The starting design is a 63-residue minibinder that lays three strands against its target, with a loop and the adjoining helix adding contacts. The target is a putative tail fiber protein from Bacteroidales with a gp53-like C-terminal domain, and the sequence here may be just one domain of it.

Target sequence: MIYFSRKLVAIIVVIFAQSSLGTKADLVNSVNLGQNGYKKFEDGFLIQWGKGTNSSNGNMTVWFNIAFGDTNYSLVTTMETVSNEQAVYGAMPYAKYASYFSVRRRYATATDNGDTAKSFNWIAIGRWK

Starting design: DIEIIKSEPQKFEGKDYLYVSVLYKDIYYPYLVKNGEVKYAGSDPEYEEEAKEVAEKLKKALS

This is the structural model for those sequences.
């Protein structure tokens, strides 16, 4: 029997497409695409990002818009500089909590080091539940 | 109206605060609460004005 309906095949394809699209749409819970933004998923996945700024030298704290469910989230930070910069700059996390993290901001050259007030970019990925 | 999504005691710089994450008009805002005072803990310039309005609403809700 070679006569299976094209309607049946089309229905199957539509069902798979609708199921796939519905599943992906249901996973997104909340989003803010701003400078200090986030994307929160229904399945527990949470990504947040931002720019850490403070006029004081050295240590600073970033409070999350949405608390993570625990402290196991992955956190990366980096500082921006100029193309001919001679120092290494770091925003080094020293404390991670569900609702915030803290960084020590330092620079170093071959002969000098100190605190810096330079801003930094960060991304945090983990679970909210 | 505002929705308090999470409130959590936090030690910060040797002091006790209440961290509060508030949902308002589909945006989450973080606050620190201590001794009846509510401080916006976020730093996004786009939401700074609305965050002040939400802080007042949160202060009323906690009083």
């Amino acid at each position: 029997m070679i006569y299976f309906s094209r309607k049946l095949v089309a229905i199957i394809v539509v069902i798979f497409a609708q199921s796939s699209l519905g599943t992906k749409a249901d996973l997104v819970n909340s989003v803010n695409l701003g400078q200090n933004g986030y994307k929160k998923f229904e399945d527990g996945f949470l990504i947040q990002w931002g720019k850490g700024t403070n006029s004081s030298n050295g240590n600073m704290t970033v409070w999350f818009n949405i608390a993570f469910g625990d402290t196991n989230y992955s956190l990366v930070t980096t500082m921006e500089t100029v193309s001919n910069e001679q120092a290494v700059y770091g925003a080094m996390p020293y404390a991670k909590y569900a609702s915030y993290f803290s960084v020590r901001r330092r620079y170093a050259t071959a002969t000098d080091n100190g605190d810096t007030a330079k801003s930094f970019n960060w991304i945090a990925i983990g679970r909210w539940k | 109206d505002i929705e308090i999504i999470k409130s959590e005691p936090q030690k910060f710089e040797g002091k006790d605060y209440l961290y509060v994450s508030v949902l308002y008009k589909d945006i989450y805002y973080p606050y620190l609460v201590k001794n009846g005072e509510v401080k916006y803990a976020g730093s996004d310039p786009e939401y700074e004005e609305e965050a002040k309005e939400v802080a007042e609403k949160l202060k009323k809700a906690l009083s």

All structures and effects on binding described here are computed predictions, not measurements.

Target W63 sits at the center of the interface, surrounded by binder Q10, F12, Y19, L32 and A41. On the binder's third strand, Y28 rests against target Y38, N65 and I66, and P30 against target F64 and N65. Binder S43 and D44 hydrogen-bond from the loop to target N36, while binder Y47 reaches from the helix to target N32. Each variant is made from the best design so far, called the template, and compared with it.

We begin with D26Y/L32F/D44Q. Binder D26, in a loop, only grazes target S30, V31 and Y38. Binder L32 leans on target W63, and binder D44 bonds to the backbone of target N36. In the prediction, this mutant looks like a large step backward. It has no reliable placement on the target, so contacts cannot tell us which swap is responsible. The starting design remains the template.

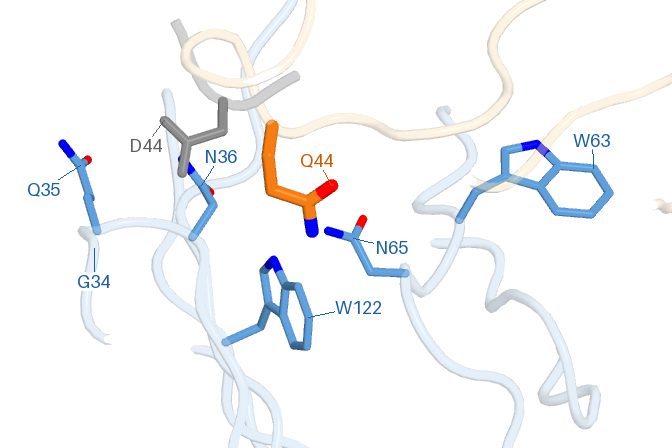
Binder swap D44Q near target N36, W63 and N65, with the old side chain in gray, the new one in orange and target residues in blue. The close-ups each come from a single predicted structure, whose polar contacts are dashed; the description keeps to bonds found in a majority of the models.

K11E/D44Q combines the same loop swap with a charge reversal on the first strand, where the backbone of binder K11 bonds to target Y100. Through these two swaps, predicted affinity rises, and the variant becomes the template. Binder E11 now only brushes target Y100, and binder Q44 stays against target N36 without the hydrogen bond. New bonds join binder D26, Y28 and E46 to target Y38, N65 and N36, respectively, while binder K6, Q10 and Y19 give up contacts. The gain may come from this redistribution, but neither swap can take sole credit.

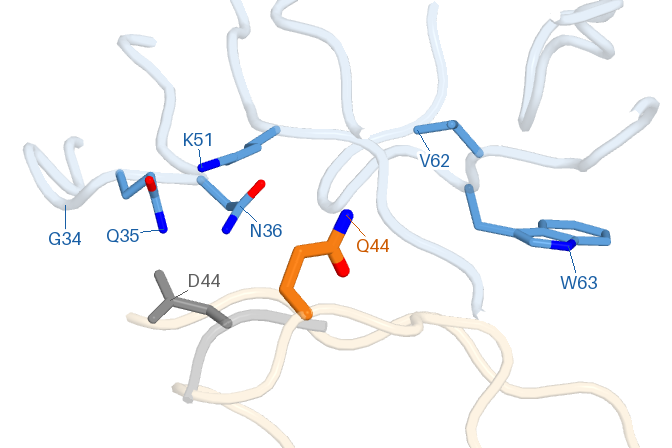
Binder swap D44Q with target Q35, N36, V62 and W63.

Y28F/Y47L replaces two tyrosines. The side chain of binder Y28 hydrogen-bonds to target K40, and that of binder Y47 to target N32 and the backbone of target N36. With this pair, the binder is expected to bind far less tightly, and the template stands. No dependable pose emerges. Removing both hydroxyls may cost polar anchoring that this template needs, though that is only an inference.

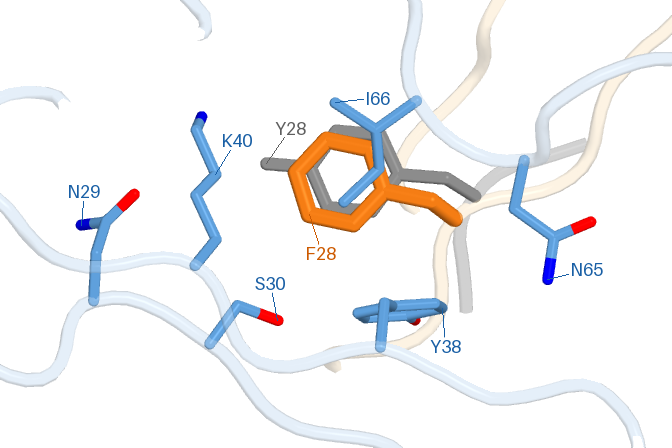
Binder swap Y28F with target Y38, K40, N65 and I66.

In F12D/D26F, one position loses a ring and another gains one. Binder F12 lies across target T61, W63 and Y100, and the backbone of binder D26 bonds to target Y38. The computed effect is a looser hold, so neither swap is kept. The binder shifts, its D12 finds no lasting partner, and the backbone of its F26 bonds to target S30. A short, charged aspartate is probably a poor substitute for a ring on an aromatic patch, although the other swap may contribute.

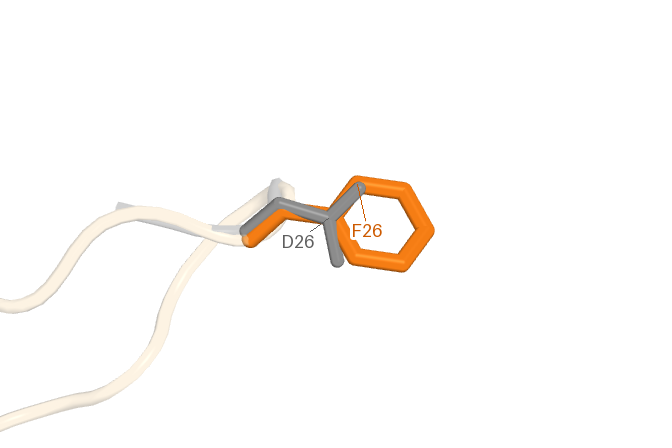
Binder swap D26F, with the old binder overlaid on the new pose and no target residue near enough to draw.

Y28F/P30N alters the third strand. Binder Y28 contacts target Y38, K40, N65 and I66, whereas binder P30 only skims target W63, F64 and N65 in this template. Taken as a whole, the variant is predicted to bind more tightly, and it becomes the template. Binder F28 keeps the packing against target Y38 and I66 but loses the hydrogen bonds. Binder N30 bonds to the backbone of target F64 and N65, and binder S43 gains contacts with target V62 and W63. The likely benefit is that asparagine's amide can pair with exposed backbone as proline's ring cannot, though the swap is not tested alone.

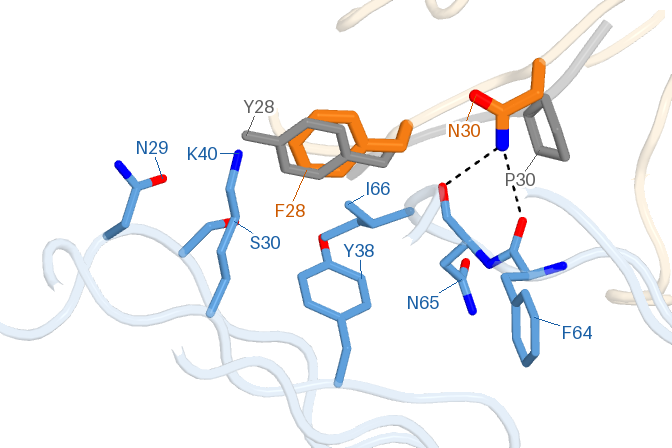
Binder swaps Y28F/P30N with target Y38, K40, F64, N65 and I66.

Now consider F12Y/F28Y/Y47M. Binder F12 covers target T61, W63 and Y100, binder F28 sits against target Y38 and I66, and binder Y47 bonds to target N32. When all three swaps are present, the modelled hold loosens greatly, and they are dropped. With no trustworthy pose, the cause stays open. An added hydroxyl may fit poorly at binder position 12, or methionine may not suit the helix position.

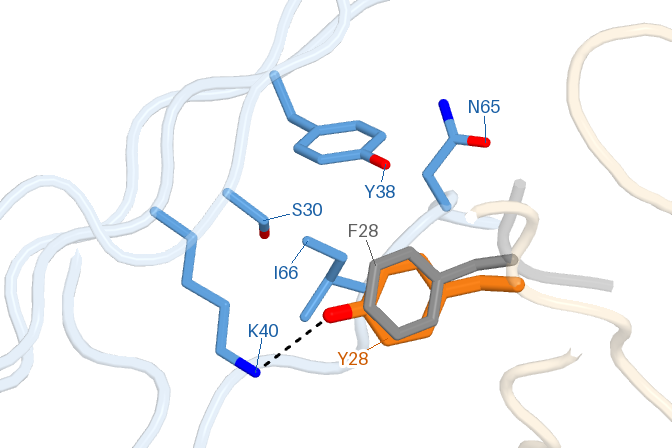
Binder swap F28Y with target S30, Y38, K40 and I66.

D26N/F28Y/Y47L starts from the same contacts at binder F28 and Y47, with binder D26 lightly touching target Y38. This mutant looks like an improvement in the prediction, and it takes over as the template. Binder Y28 keeps its packing and regains the bond to target K40. Binder N26 remains at the fringe of target Y38, while binder L47 loses the bond to target N32 and just reaches target N65. The restored hydroxyl is a plausible contributor, but three swaps share the result. Notice that Y47L also appeared in a much poorer variant: an outcome belongs to the whole combination and its background.

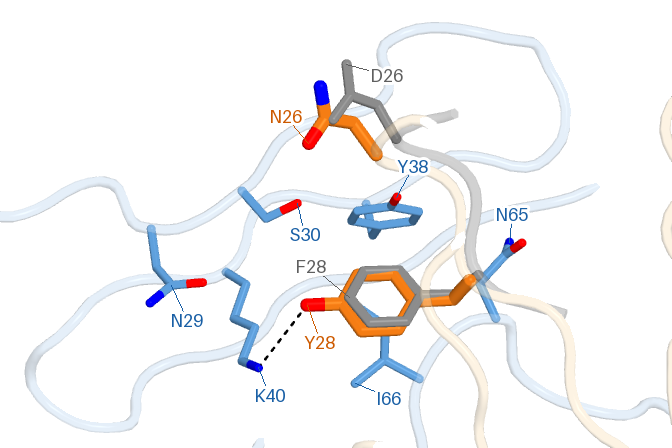
Binder swaps D26N/F28Y with target S30, Y38, K40 and I66.

Y28F/S43V removes two hydroxyls. That of binder Y28 bonds to target K40, while binder S43 nestles against target V62 and W63 and bonds to the latter's backbone. Modified this way, the binder falls steeply in predicted affinity, and the template is unchanged. The variant cannot be placed with confidence. Since an earlier template tolerated F28, suspicion leans toward valine, which is branched, nonpolar and perhaps awkward so close to target backbone.

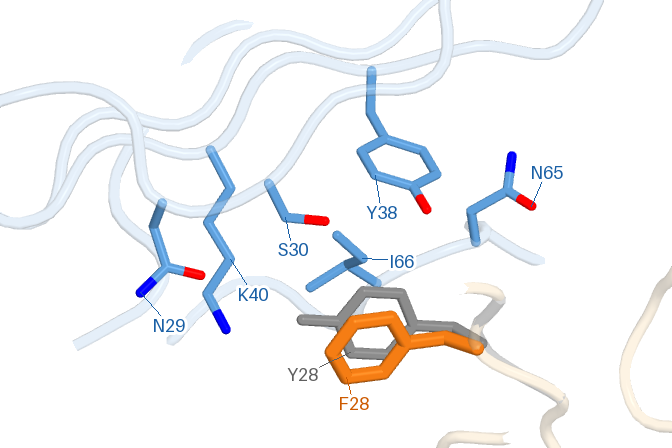
Binder swap Y28F, overlaid on the earlier design's pose, with target Y38, K40 and I66.

N26V/Q44E changes two loop residues. Binder N26 hardly meets target Y38, but binder Q44 now lies against target N36 and N65 and bonds to the backbone of target W63. With these swaps, the binder is expected to bind much less tightly, so we keep the template. There is no settled pose to inspect. Glutamate adds a charge and cannot donate a side-chain hydrogen bond as glutamine does, which could matter here, but the valine is not ruled out.

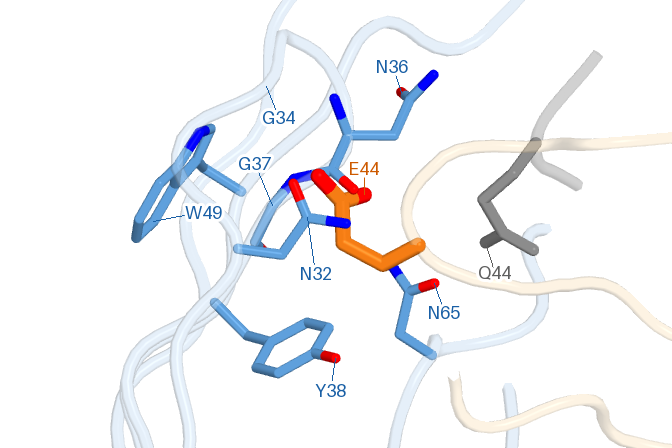
Binder swap Q44E, overlaid on the earlier design's pose, with target N32, N36, Y38 and N65.

E46S/L47K takes us to the helix, where binder E46 bonds to target N36 and binder L47 brushes target N65. The predicted effect is a far looser hold, and the pair is set aside. No clear binding arrangement is found. Serine may be too short to reach the glutamate's partner, and lysine puts a charge where the template is nonpolar.

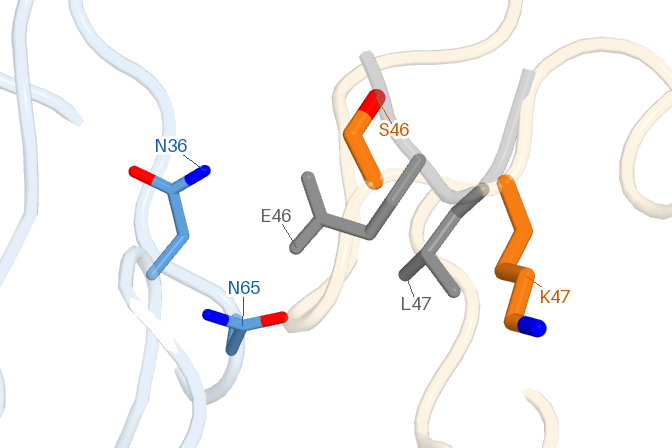
Binder swaps E46S/L47K, overlaid on the earlier design's pose, with target N36 and N65.

Y28A/L32P replaces the binder ring that meets target Y38, I66 and K40, along with the leucine that rests on target W63. This variant is predicted to bind far more weakly than the template, which stays. Its position on the target is unresolved, but chemistry suggests two reasons. Alanine cannot fill a ring's space, and proline, lacking a backbone NH, may disturb the strand at this point.

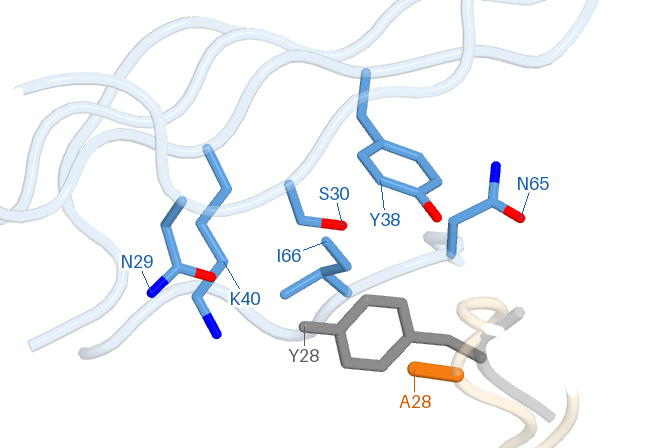
Binder swap Y28A, overlaid on the earlier design's pose, with target Y38, K40, N65 and I66.

K6W/E46Y exchanges two charged residues for aromatic ones. Binder K6 makes glancing contact with target A67 and F68, and binder E46 bonds to target N36. With both swaps present, the computed hold slackens sharply, and neither is carried forward. No credible pose shows what the rings do. Loss of the glutamate's bond and excess bulk at either site are possible explanations.

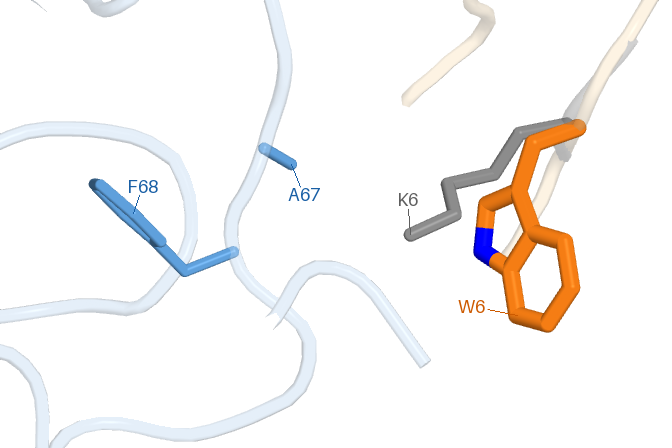
Binder swap K6W, overlaid on the earlier design's pose, with target A67 and F68.

E46D/L47F shortens the binder acid that bonds to target N36 and enlarges the nonpolar residue beside target N65. As modelled, the mutant looks like a major setback, and the template remains. Its contacts cannot be read reliably. Aspartate preserves the charge, so reach may matter at binder position 46, although the phenylalanine could equally be responsible.

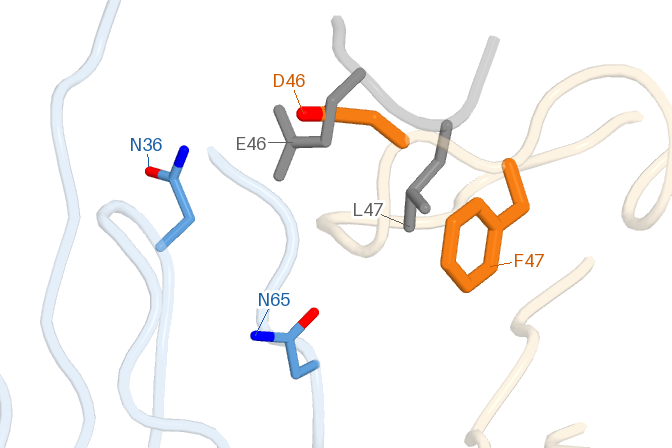
Binder swaps E46D/L47F with target N36 and N65.

F12W/L32K changes two binder residues that press on target W63, with binder F12 also touching target T61 and Y100. Through this pair of swaps, predicted affinity drops a long way, and the template is retained. The binder finds no convincing placement. Tryptophan may be too large for the phenylalanine's site, and lysine may be costly to bury where leucine sat.

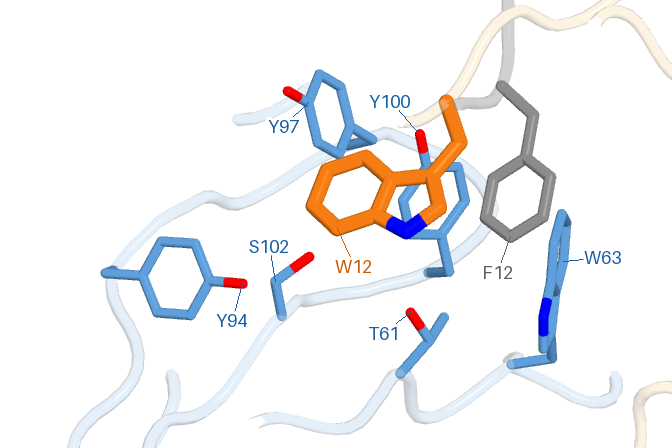
Binder swap F12W with target T61, W63, Y94 and Y100.

In D16N/N30L/A41I, the first swap falls on a second-strand residue with no steady partner on the target. Binder N30 bonds to the backbone of target F64 and N65, and binder A41 sits against target W63. With these swaps, binding is expected to be far weaker, and they are not kept. Without a well-defined pose, we can only infer the cause: leucine cannot make the amide's bonds, and isoleucine may crowd the target's tryptophan.

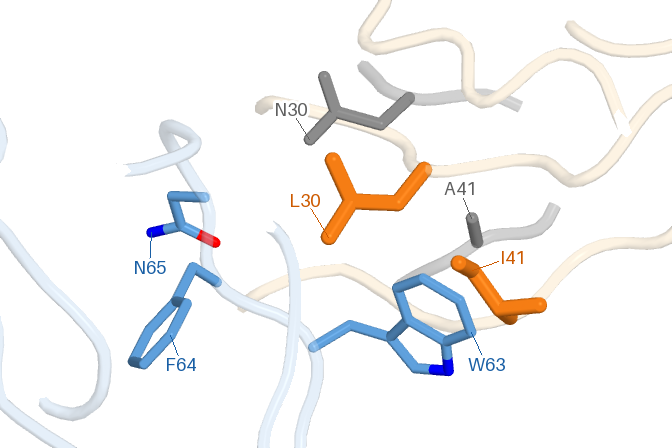
Binder swaps N30L/A41I with target W63, F64 and N65.

Y28N/E46I replaces the binder tyrosine that engages target Y38, I66 and K40, and the glutamate bonded to target N36. The modelled effect is a much looser hold, leaving the template in place. Here the contacts can be read. Binder N28 touches target I66 and bonds to the backbone of target N65, but no longer engages target Y38 or K40. Binder I46 has no persistent contact, and binder S43 and Q44 lose contacts with target W63. Losses at both swapped sites and in the loop probably add together.

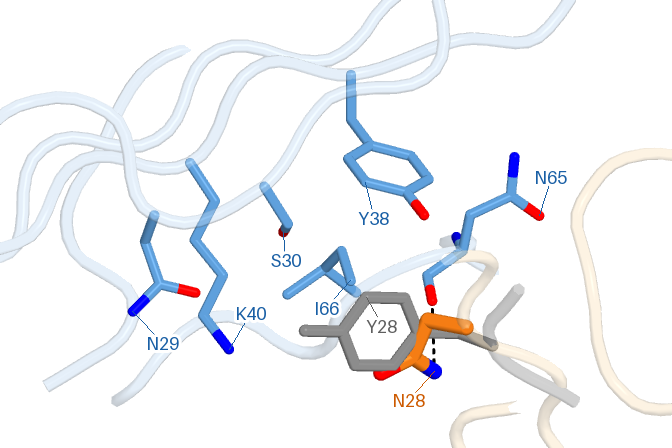
Binder swap Y28N with target Y38, K40, N65 and I66.

The best design overall is the template established by D26N/F28Y/Y47L. It differs from the start by K11E/D26N/P30N/D44Q/Y47L, ranks far above it in predicted binding, and has a confidently modelled interface.

Final design: DIEIIKSEPQEFEGKDYLYVSVLYKNIYYNYLVKNGEVKYAGSQPELEEEAKEVAEKLKKALS

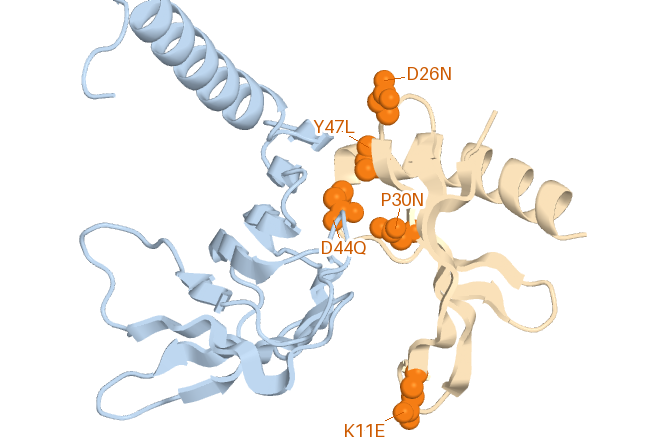
The whole final complex, with the target in pale blue, the binder in pale orange and side chains that differ from the start as orange spheres.

For this target, the predictions favor a close-fitting, largely nonpolar surround for target W63, supplied by binder F12, Y19, L32 and A41, with binder Q10 bonding to target S99 nearby. They favor an aromatic ring at binder position 28 against target Y38 and I66. Phenylalanine serves in one background, while tyrosine also bonds to target K40.

They also favor neutral polar residues along the target's backbone from W63 to N65, namely binder N30, S43 and Q44, and a glutamate at binder position 46 that reaches target N36. Binder positions 11, 26 and 47 make little direct contact in the best design, which does not mean that they accept any residue.

The predictions argue against charge or extra bulk around target W63, proline at binder position 32, and loss of the ring at binder position 28. They likewise disfavor nonpolar residues at binder positions 30 and 43, an acid at 44, and replacement of binder E46. Because every variant combines swaps, each of these preferences is inferred from swaps tested together.